Shaping an antibody against an MmcQ/YjbR family protein

An aspartate at the very end of the target chain marks this site, which is otherwise made of helices and neighboring loops. The target is an MmcQ/YjbR family DNA-binding protein from Gemmatimonadota, possibly a single domain of it, and the binder is an antibody Fv. Structures and outcomes alike come from a computer model's assessment of the interface, not from measurement.

Target: MSAADLPADAGPPADRNALDRVRAICLSLPEAFEQAAWGEPTFRVRKKIFAMHASAGTHHGRGRDGLWCAAPVGVQQMLVRARPDAYFIPPYVGVKGWIGIHIDAVDDAELRGLIIQSYCRIAPRKLQALVED

Starting design: VH: QVQLQQPGAELVKPGASVKLSCKASGYTLFSVYTNWVKQRPGQGLEWIGNIRFLWEITHYNEKFKNKATLTVDTSSSTAYMQLSSLTSDDSAVYYCANKREGPMYWGQGTLVTVSA VL: DIVMTQAAPSVPVTPGESVSISCRSSKSLTYGKGKTYLYWFLQRPGQSPQLLIYRNGNRQSGVPDRFSGSGSGTAFTLRISRVEAEDVGVYYCLQNFEVQKTFGAGTKLELK

Computed backbone of the complex, before any changes:
């Protein structure tokens, strides 16, 4: 992080804006619910995680909130190569091809698309049919 | 301004294949479903299937699962539908459509004519 | 597959009148006690379809308020008040409840 232009630190309410954006999208999906795991919000359908929030305080975040989502084979590398400012390989699940998203680097439309993609990879086909773009 | 661009017409021979394109302009087709719809002359609408751009999540109407193959090309923001083993029953207008945060966008349709 | 039935293939109307177009589904389109996945489209002559109503009663942005959708369970109605010449075309219902999306056969609105 370049400190040269950092505004005065107001002591952030811990990433409420980023998490609020994620919650608004995730919890709008059919049967989606939030459940904490390891001190972080996770978003689940039929008990399976389709998105995991990673607080800015984690070492991998460097002061930025992240969201980890499932992705098809090859998409993780493509996204990280094309937009390294927005995408990263998350810890633990990155070896399974999951994508990490710097939430502040994507607008709501892009965030929604990524979350819906992960949801539809995890959810039963009946619930996938009910998802609206 | 969002547009879905489709070629106006394709003239093809029976037994051949054709690959129809649906190019998005004005925004990226990132992570939305693109739907394909068939309409024979003077007839109603039939849903063929959809594909979620980037993620390769596809759903097919069972009637079309052995006729149509849906793909996407992220570099050109283009969705494709390949129709195989063409017969006169495949002569129709084929639309692509998607919805992104409010309005639904439709292409103008491609008229496929299967003629010997 | 869910069968969508529009019993009337055409409906004549005089401009300024109100009309109703019916659609029935072979299965409830409501998930739990939540949303109802019934959609209405208009296809004007020579044009692509356009979305009018999504999820039963929600009017798509830009659609005049003289169009309204109602119904529940398996029976649905599109109402058009004060019909105008530009409203002529074919109206389709669609279920977006299952993976296998299905349209009704369409109801043609004709001026008399």
């Amino acid at each position: 992080m370049s400190a040269a232009d950092l505004p005065a630190d107001a002591g952030p309410p811990a990433d409420r804006n980023a998490l609020d954006r994620v919650r608004a999208i995730c919890l709008s999906l059919p049967e989606a619910f939030e459940q904490a795991a390891w001190g972080e919000p996770t978003f689940r359908v039929r008990k399976k995680i389709f998105a995991m929030h990673a607080s800015a305080g984690t070492h991998h975040g460097r002061g930025r909130d992240g969201l980890w989502c499932a992705a098809p084979v090859g998409v993780q590398q493509m996204l990280v190569r094309a937009r390294p400012d927005a995408y990263f390989i998350p810890p633990y699940v990155g070896v399974k091809g999951w994508i990490g998203i710097h939430i502040d680097a994507v607008d709501d439309a892009e965030l929604r698309g990524l979350i819906i993609q992960s949801y539809c990879r995890i959810a039963p086909r009946k619930l996938q049919a009910l998802v609206e773009d | 301004q969002v547009q879905l661009q489709q070629p106006g017409a394709e003239l093809v021979k029976p037994g051949a294949s054709v690959k129809l394109s649906c190019k998005a302009s004005g925004y990226t087709l990132f992570s939305v479903y693109t739907n394909w719809v068939k309409q024979r002359p003077g007839q109603g609408l039939e849903w063929i299937g959809n594909i979620r751009f980037l993620w390769e999540i596809t759903h097919y109407n069972e009637k079309f699962k052995n006729k149509a193959t849906l793909t996407v090309d992220t570099s050109s923001s283009t969705a494709y539908m390949q129709l195989s083993s063409l017969t006169s029953d495949d002569s129709a207008v084929y639309y692509c459509a998607n919805k992104r945060e409010g309005p639904m966008y439709w292409g103008q349709g491609t008229l496929v004519t299967v003629s010997a | 597959d869910i069968v969508m039935t529009q019993a009337a293939p055409s409906v004549p109307v005089t401009p300024g009148e109100s009309v109703s177009i019916s659609c029935r589904s072979s299965k409830s389109l409501t998930y739990g006690k939540g949303k109802t996945y019934l959609y209405w489209f208009l296809q004007r002559p020579g044009q692509s379809p356009q979305l009018l109503i999504y999820r039963n009663g929600n009017r798509q942005s830009g659609v005049p308020d003289r169009f309204s959708g109602s119904g529940s369970g398996t029976a649905f109605t599109l109402r058009i008040s004060r019909v105008e010449a530009e409203d002529v075309g074919v109206y389709y219902c669609l279920q977006n409840f299952e993976v296998q999306k299905t349209f009704g056969a369409g109801t043609k609105l004709e001026l008399k």

Residues marked heavy or light are the antibody's, and all others are the target's. Numbering runs sequentially along each chain. Each round is made from the running best and compared with it.

Round 1. Problem: What does light Y37E do in CDR-L1? Solution: The variant is predicted to bind far more weakly and is dropped. Light Tyr37 rests against Leu130, whereas the glutamate version cannot be placed reliably on the target. A carboxylate is probably a poor partner for leucine, especially with acidic Glu132 nearby.

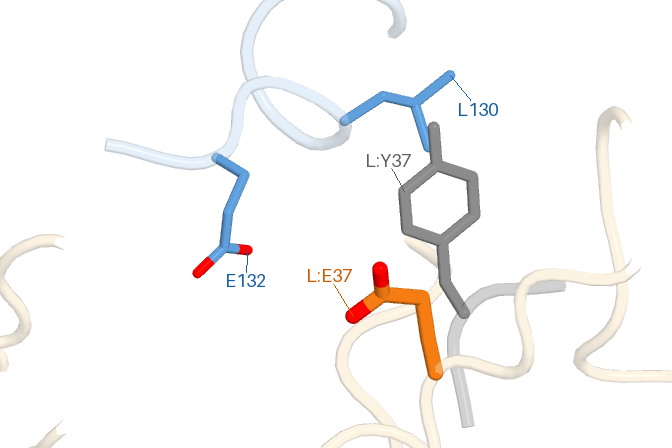
Light Y37E near Leu130 and Glu132, with the old side chain gray, the new one orange and target residues blue. The close-ups each come from a single predicted structure, whose polar contacts are dashed; a bond that most other predictions lack is treated as absent in the text.

Round 2. Problem: How does light F97Q fare in CDR-L3? Solution: Predicted binding is about the same, so the starting design stays. The phenylalanine lies against Lys126 and hydrogen-bonds to it through its backbone, while glutamine only grazes Leu130. Heavy His59 settles against Gln128, perhaps offsetting the loss.

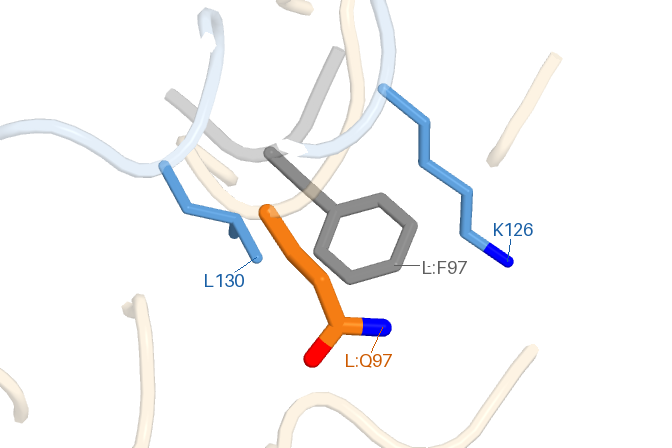
Light F97Q with Lys126 and Leu130.

Round 3. Problem: What follows from heavy F30I in CDR-H1 with heavy W55F in CDR-H2? Solution: The modelled interaction gets stronger, making this the running best. Heavy Ile30 gives up the phenylalanine's contacts with Leu79, Glu110 and Leu114 and just brushes Ala109. Heavy Phe55 keeps Pro72 and Gln117 but loses Val75. Smaller hydrophobic side chains may seat more easily, though the contacts alone do not explain the gain.

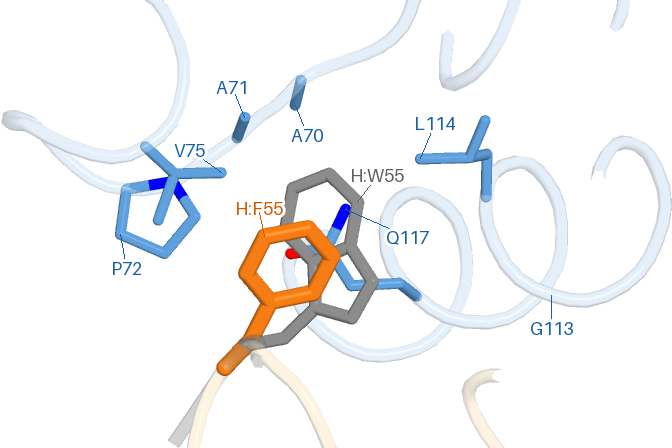
Heavy W55F among Pro72, Val75, Leu114 and Gln117.

Round 4. Problem: What happens with light Y31H and Y37M in CDR-L1, plus light F97T? Solution: This design is predicted to bind worse and is set aside. Light Tyr31 hydrogen-bonds to Glu31 and covers Lys126, Leu127 and Leu130, of which histidine retains only Leu130. Light Met37 loses Leu130, and light Thr97 loses Lys126. Together the swaps probably leave this hydrophobic stretch of helix too thinly covered.

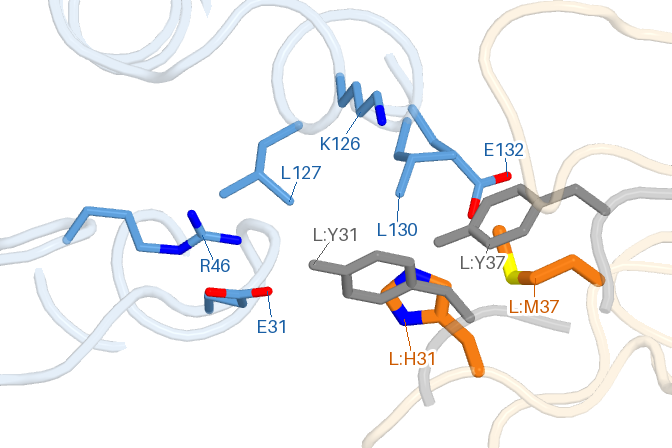
Light Y31H and Y37M near Glu31, Lys126, Leu127, Leu130 and Glu132.

Round 5. Problem: How do heavy R52Y and I57Q in CDR-H2 combine with light Y39N? Solution: They are predicted to weaken binding greatly, and none is kept. Heavy Tyr52 and Gln57 make new hydrogen bonds to the backbone of Gly113 and Cys120, respectively. However, the heavy Arg52 salt bridge to Asp133 disappears, as do the light Tyr39 hydrogen bond to Glu132 and the hold of heavy Val32 and Tyr33 on Asp133. This broad release of the acidic tail may outweigh the new bonds.

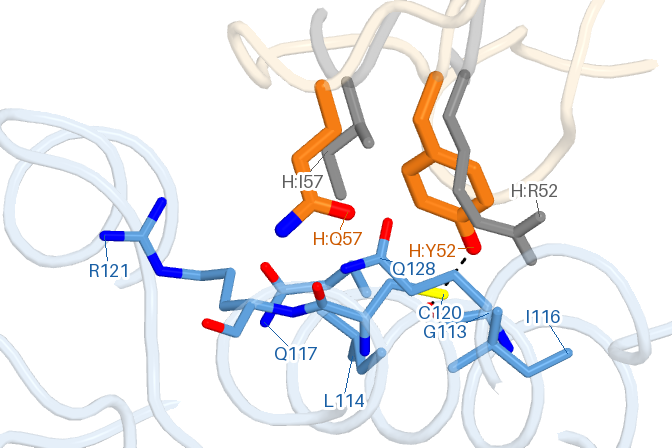
Heavy R52Y and I57Q beside Gly113, Ile116, Gln117 and Cys120.

Round 6. Problem: What is the effect of heavy S31N in CDR-H1? Solution: The design is predicted to bind more tightly and becomes the running best. Serine simply sits against Gly113. Asparagine keeps that contact and adds hydrogen bonds to the Gly113 backbone and to Gln117, plausibly because glycine leaves the helix backbone accessible to a longer polar group. Heavy Lys99 also gains a salt bridge with Glu132.

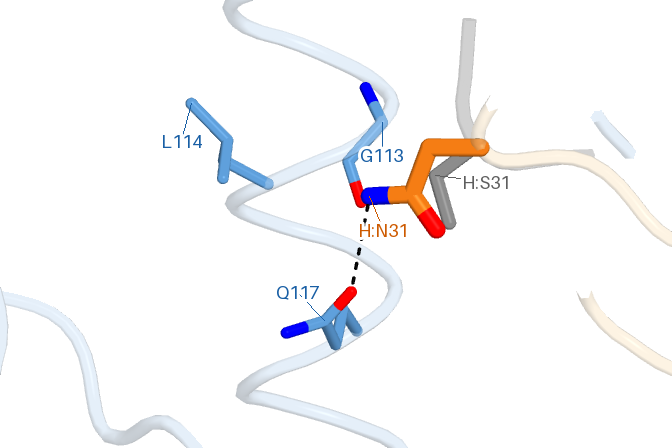
Heavy S31N with Gly113, Leu114 and Gln117.

Round 7. Problem: What comes of heavy V32H in CDR-H1 with heavy F55W? Solution: The result is expected to be a much weaker binder and is discarded. Histidine touches Asp133 as valine does, but the restored tryptophan keeps Pro72 without Gln117. Heavy Asn31 and Leu54 lose Gln117 too, and the heavy Lys99 salt bridge breaks. Added bulk at either position may push the loops out of place.

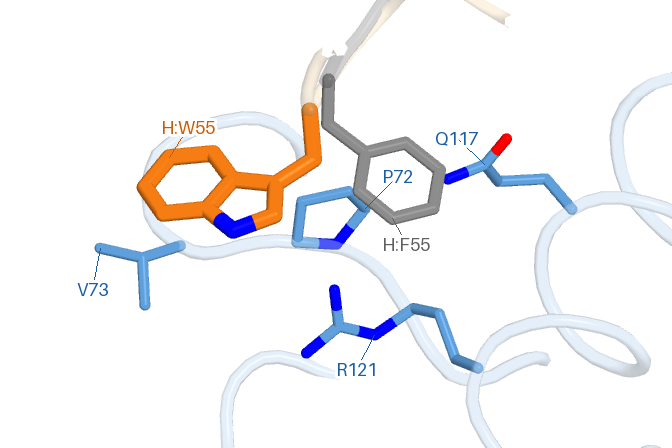
Heavy F55W near Pro72, Val73, Gln117 and Arg121.

Round 8. Problem: What do heavy R52K, light Y37R and light R55N in CDR-L2 do together? Solution: The modelled interaction gets much weaker, so the running best stands. The original residues, in that order, pair with Asp133, cover Leu130 and pair with Glu132. The variant has no trustworthy placement, leaving the cause uncertain, though losing light Tyr37 is costly on its own in round 1.

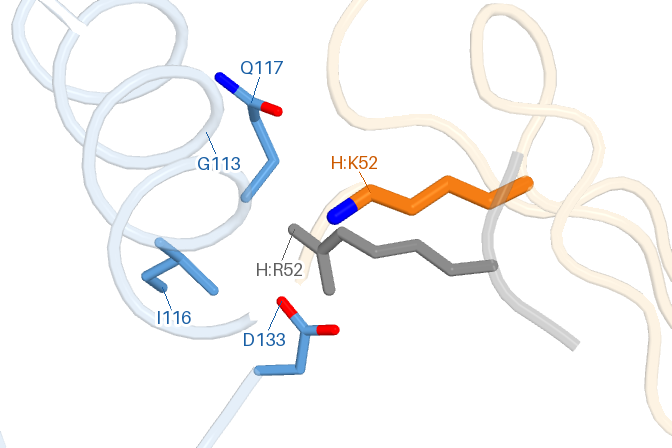
Heavy R52K near Gly113, Ile116, Gln117 and Asp133.

Round 9. Problem: What results from heavy H59Y in CDR-H2 with light Y31G and Y37Q? Solution: The variant is predicted to bind far worse and is not retained. Heavy Tyr59 hydrogen-bonds to Gln128, which histidine only skims. Both light tyrosines' contacts with Leu130 vanish, along with hydrogen bonds to Glu31 and Arg46. The antibody shifts, and heavy Asn31 loses its hydrogen bonds. The missing rings probably helped hold it in position.

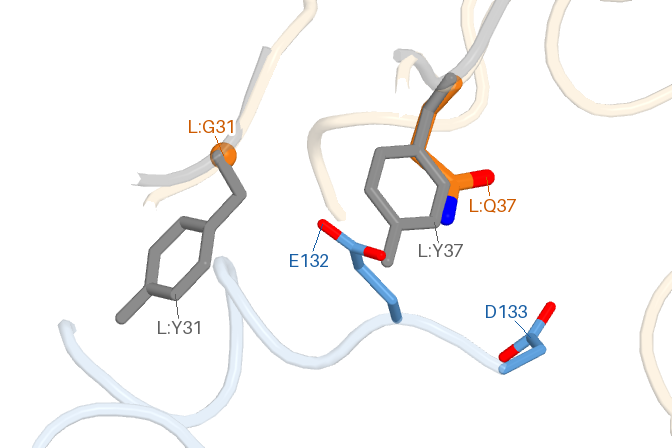
Light Y31G and Y37Q near Glu132 and Asp133, with the old binder laid onto the new pose.

Round 10. Problem: How do heavy E101D and M104Y in CDR-H3 fare with light Q60F? Solution: These swaps are predicted to weaken binding sharply and are abandoned. Heavy Glu101 hydrogen-bonds to the Ala109 backbone, while the other original residues have no lasting target contact. The new rings might disturb the antibody's own packing, but no dependable pose emerges to show a cause.

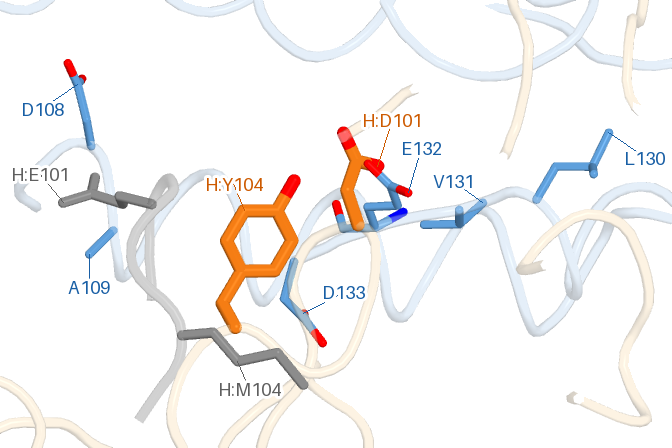
Heavy E101D and M104Y near Ala109, Leu130, Glu132 and Asp133, with the variant laid onto the earlier design's pose.

Round 11. Problem: What happens when CDR-H1 takes heavy L29V, N31L and V32F? Solution: A far weaker binder is expected, and the running best is unchanged. Beforehand, heavy Leu29 is peripheral, heavy Asn31 bonds to Gly113 and Gln117, and heavy Val32 touches Asp133. The new pose is too uncertain to read. Leucine cannot make asparagine's side-chain hydrogen bonds, and phenylalanine may crowd the tail.

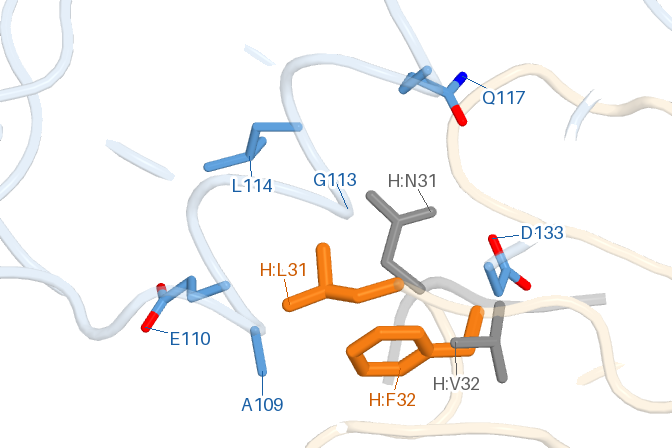
Heavy N31L and V32F near Gly113, Gln117 and Asp133.

Round 12. Problem: What about light G34T and T36I in CDR-L1, with light N96T in CDR-L3? Solution: The design is predicted to bind better and takes over as the running best. Light positions 34 and 36 make no stable target contact before or after, and light Thr96, like the asparagine, only skirts Ala129 and Leu130. Elsewhere, heavy Phe55 gains Ala71, heavy Ile57 gains Cys120, and the heavy Thr58 backbone bonds to Arg125. The benefit seems indirect, perhaps through loop shape.

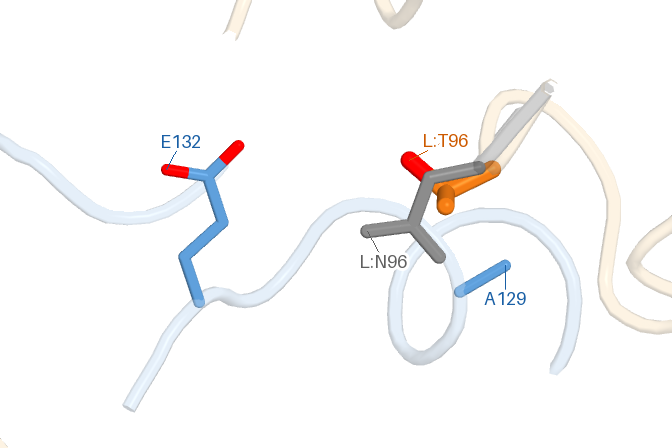
Light N96T near Ala129 and Glu132.

Round 13. Problem: What does heavy R52T do alongside light F97W? Solution: The modelled interaction is about as strong as before, and neither swap is adopted. Threonine trades arginine's Ile116 contact and Asp133 salt bridge for a hydrogen bond to Gln117. Tryptophan lies more fully against Leu130 and reaches Lys126. The pose shifts, and the new contacts may compensate for a looser hold on Asp133.

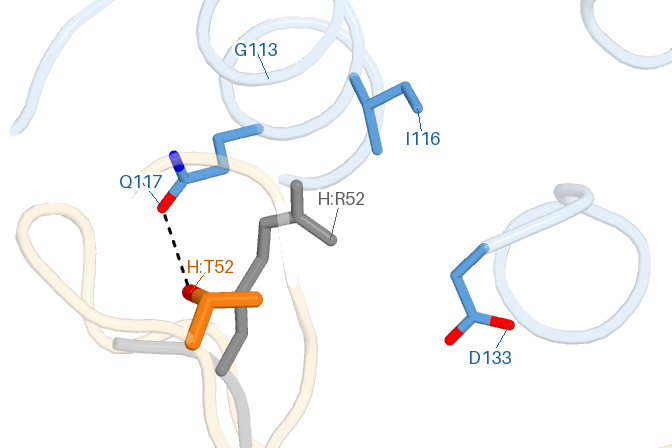
Heavy R52T among Gly113, Ile116, Gln117 and Asp133.

Round 14. Problem: How does heavy Y33V change matters in CDR-H1? Solution: It is predicted to strengthen binding and enters the running best. The backbone hydrogen bond from this position to Asp133 goes, leaving only a faint touch, and heavy Asn31 loses its bond to Gly113. In exchange, the backbones of heavy Phe53 and Leu54 bond to Gln117. Removing the ring may let CDR-H2 settle against the helix.

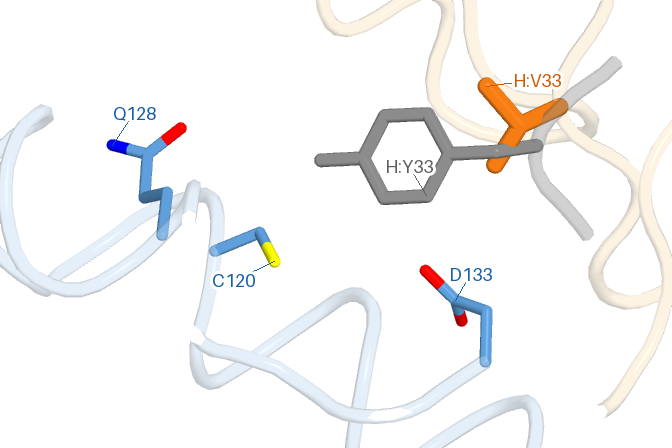
Heavy Y33V with Cys120, Gln128 and Asp133.

Round 15. Problem: What follows from heavy I30K with light Y31F and K35R? Solution: Predicted binding hardly changes, so the swaps are left behind. Heavy Lys30 exchanges contacts with Gly113 and Leu114 for a Glu110 salt bridge, but approaches the like charge of Arg83. Light Phe31 keeps Pro30 and Leu130 without tyrosine's hydrogen bond to the Glu31 backbone, and light Arg35 preserves the Glu132 salt bridge. Gains and losses may cancel.

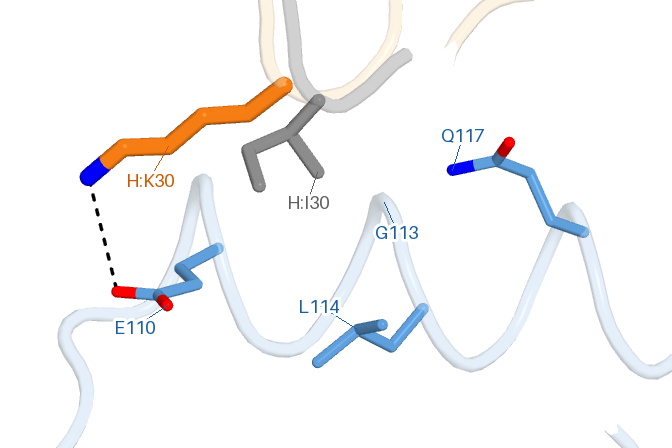
Heavy I30K near Glu110, Gly113, Leu114 and Gln117.

Round 16. Problem: What comes of heavy E101R with light T96V? Solution: The variant is expected to be a comparable binder, and the running best remains. Heavy Glu101 now forms a salt bridge with Arg112, and arginine puts a like charge there instead while still touching Asp133. Light Val96 grazes Ala129 as threonine does. The tolerated charge reversal suggests that this bridge contributes little.

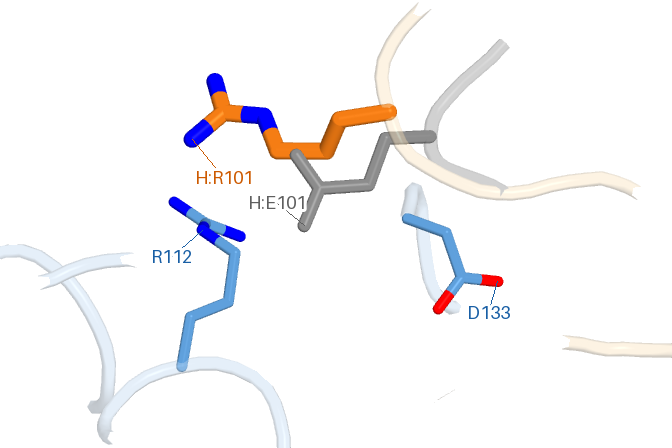
Heavy E101R with Arg112 and Asp133.

The overall best is the round 14 design, carrying heavy F30I, S31N, Y33V and W55F with light G34T, T36I and N96T. It is predicted to bind far more tightly than the starting design, with a confidently modelled interface.

Final design: VH: QVQLQQPGAELVKPGASVKLSCKASGYTLINVVTNWVKQRPGQGLEWIGNIRFLFEITHYNEKFKNKATLTVDTSSSTAYMQLSSLTSDDSAVYYCANKREGPMYWGQGTLVTVSA VL: DIVMTQAAPSVPVTPGESVSISCRSSKSLTYGKTKIYLYWFLQRPGQSPQLLIYRNGNRQSGVPDRFSGSGSGTAFTLRISRVEAEDVGVYYCLQTFEVQKTFGAGTKLELK

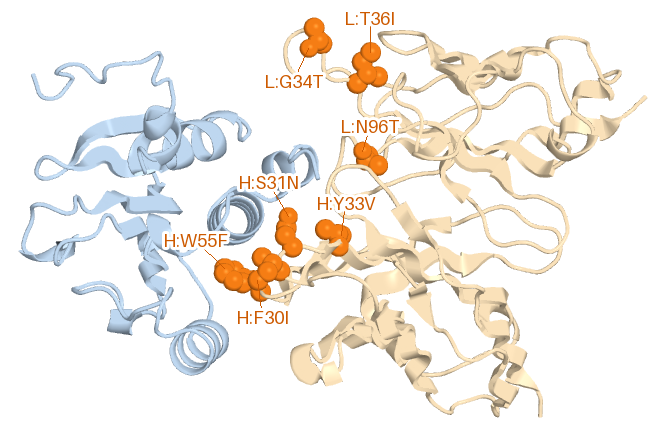
The whole final complex, with the target pale blue, the binder pale orange and side chains that differ from the start as orange spheres.

For this target, the predictions favor aromatic cover over Leu130 from light Tyr37 and Tyr31. Along the helix bearing Gly113 and Gln117, they favor asparagine at heavy 31 and a compact valine at heavy 33, which appears to let the CDR-H2 backbone reach Gln117. Heavy Phe55, introduced together with heavy Ile30, covers the hydrophobic patch of Ala71, Pro72, Val75 and Leu114. The acidic tail meets positive side chains, with light Lys35 and Arg55 at Glu132 and heavy Arg52 at Asp133, although the last can be traded for other contacts.

Light 97 tolerates variety, and heavy 101 appears to accept either charge. The clearest thing to avoid is an acid at light 37. Other replacements there, non-tyrosine residues smaller than phenylalanine at light 31, and rings at heavy 32 also accompany weaker predicted binding, but only in combinations that leave their individual effects unresolved.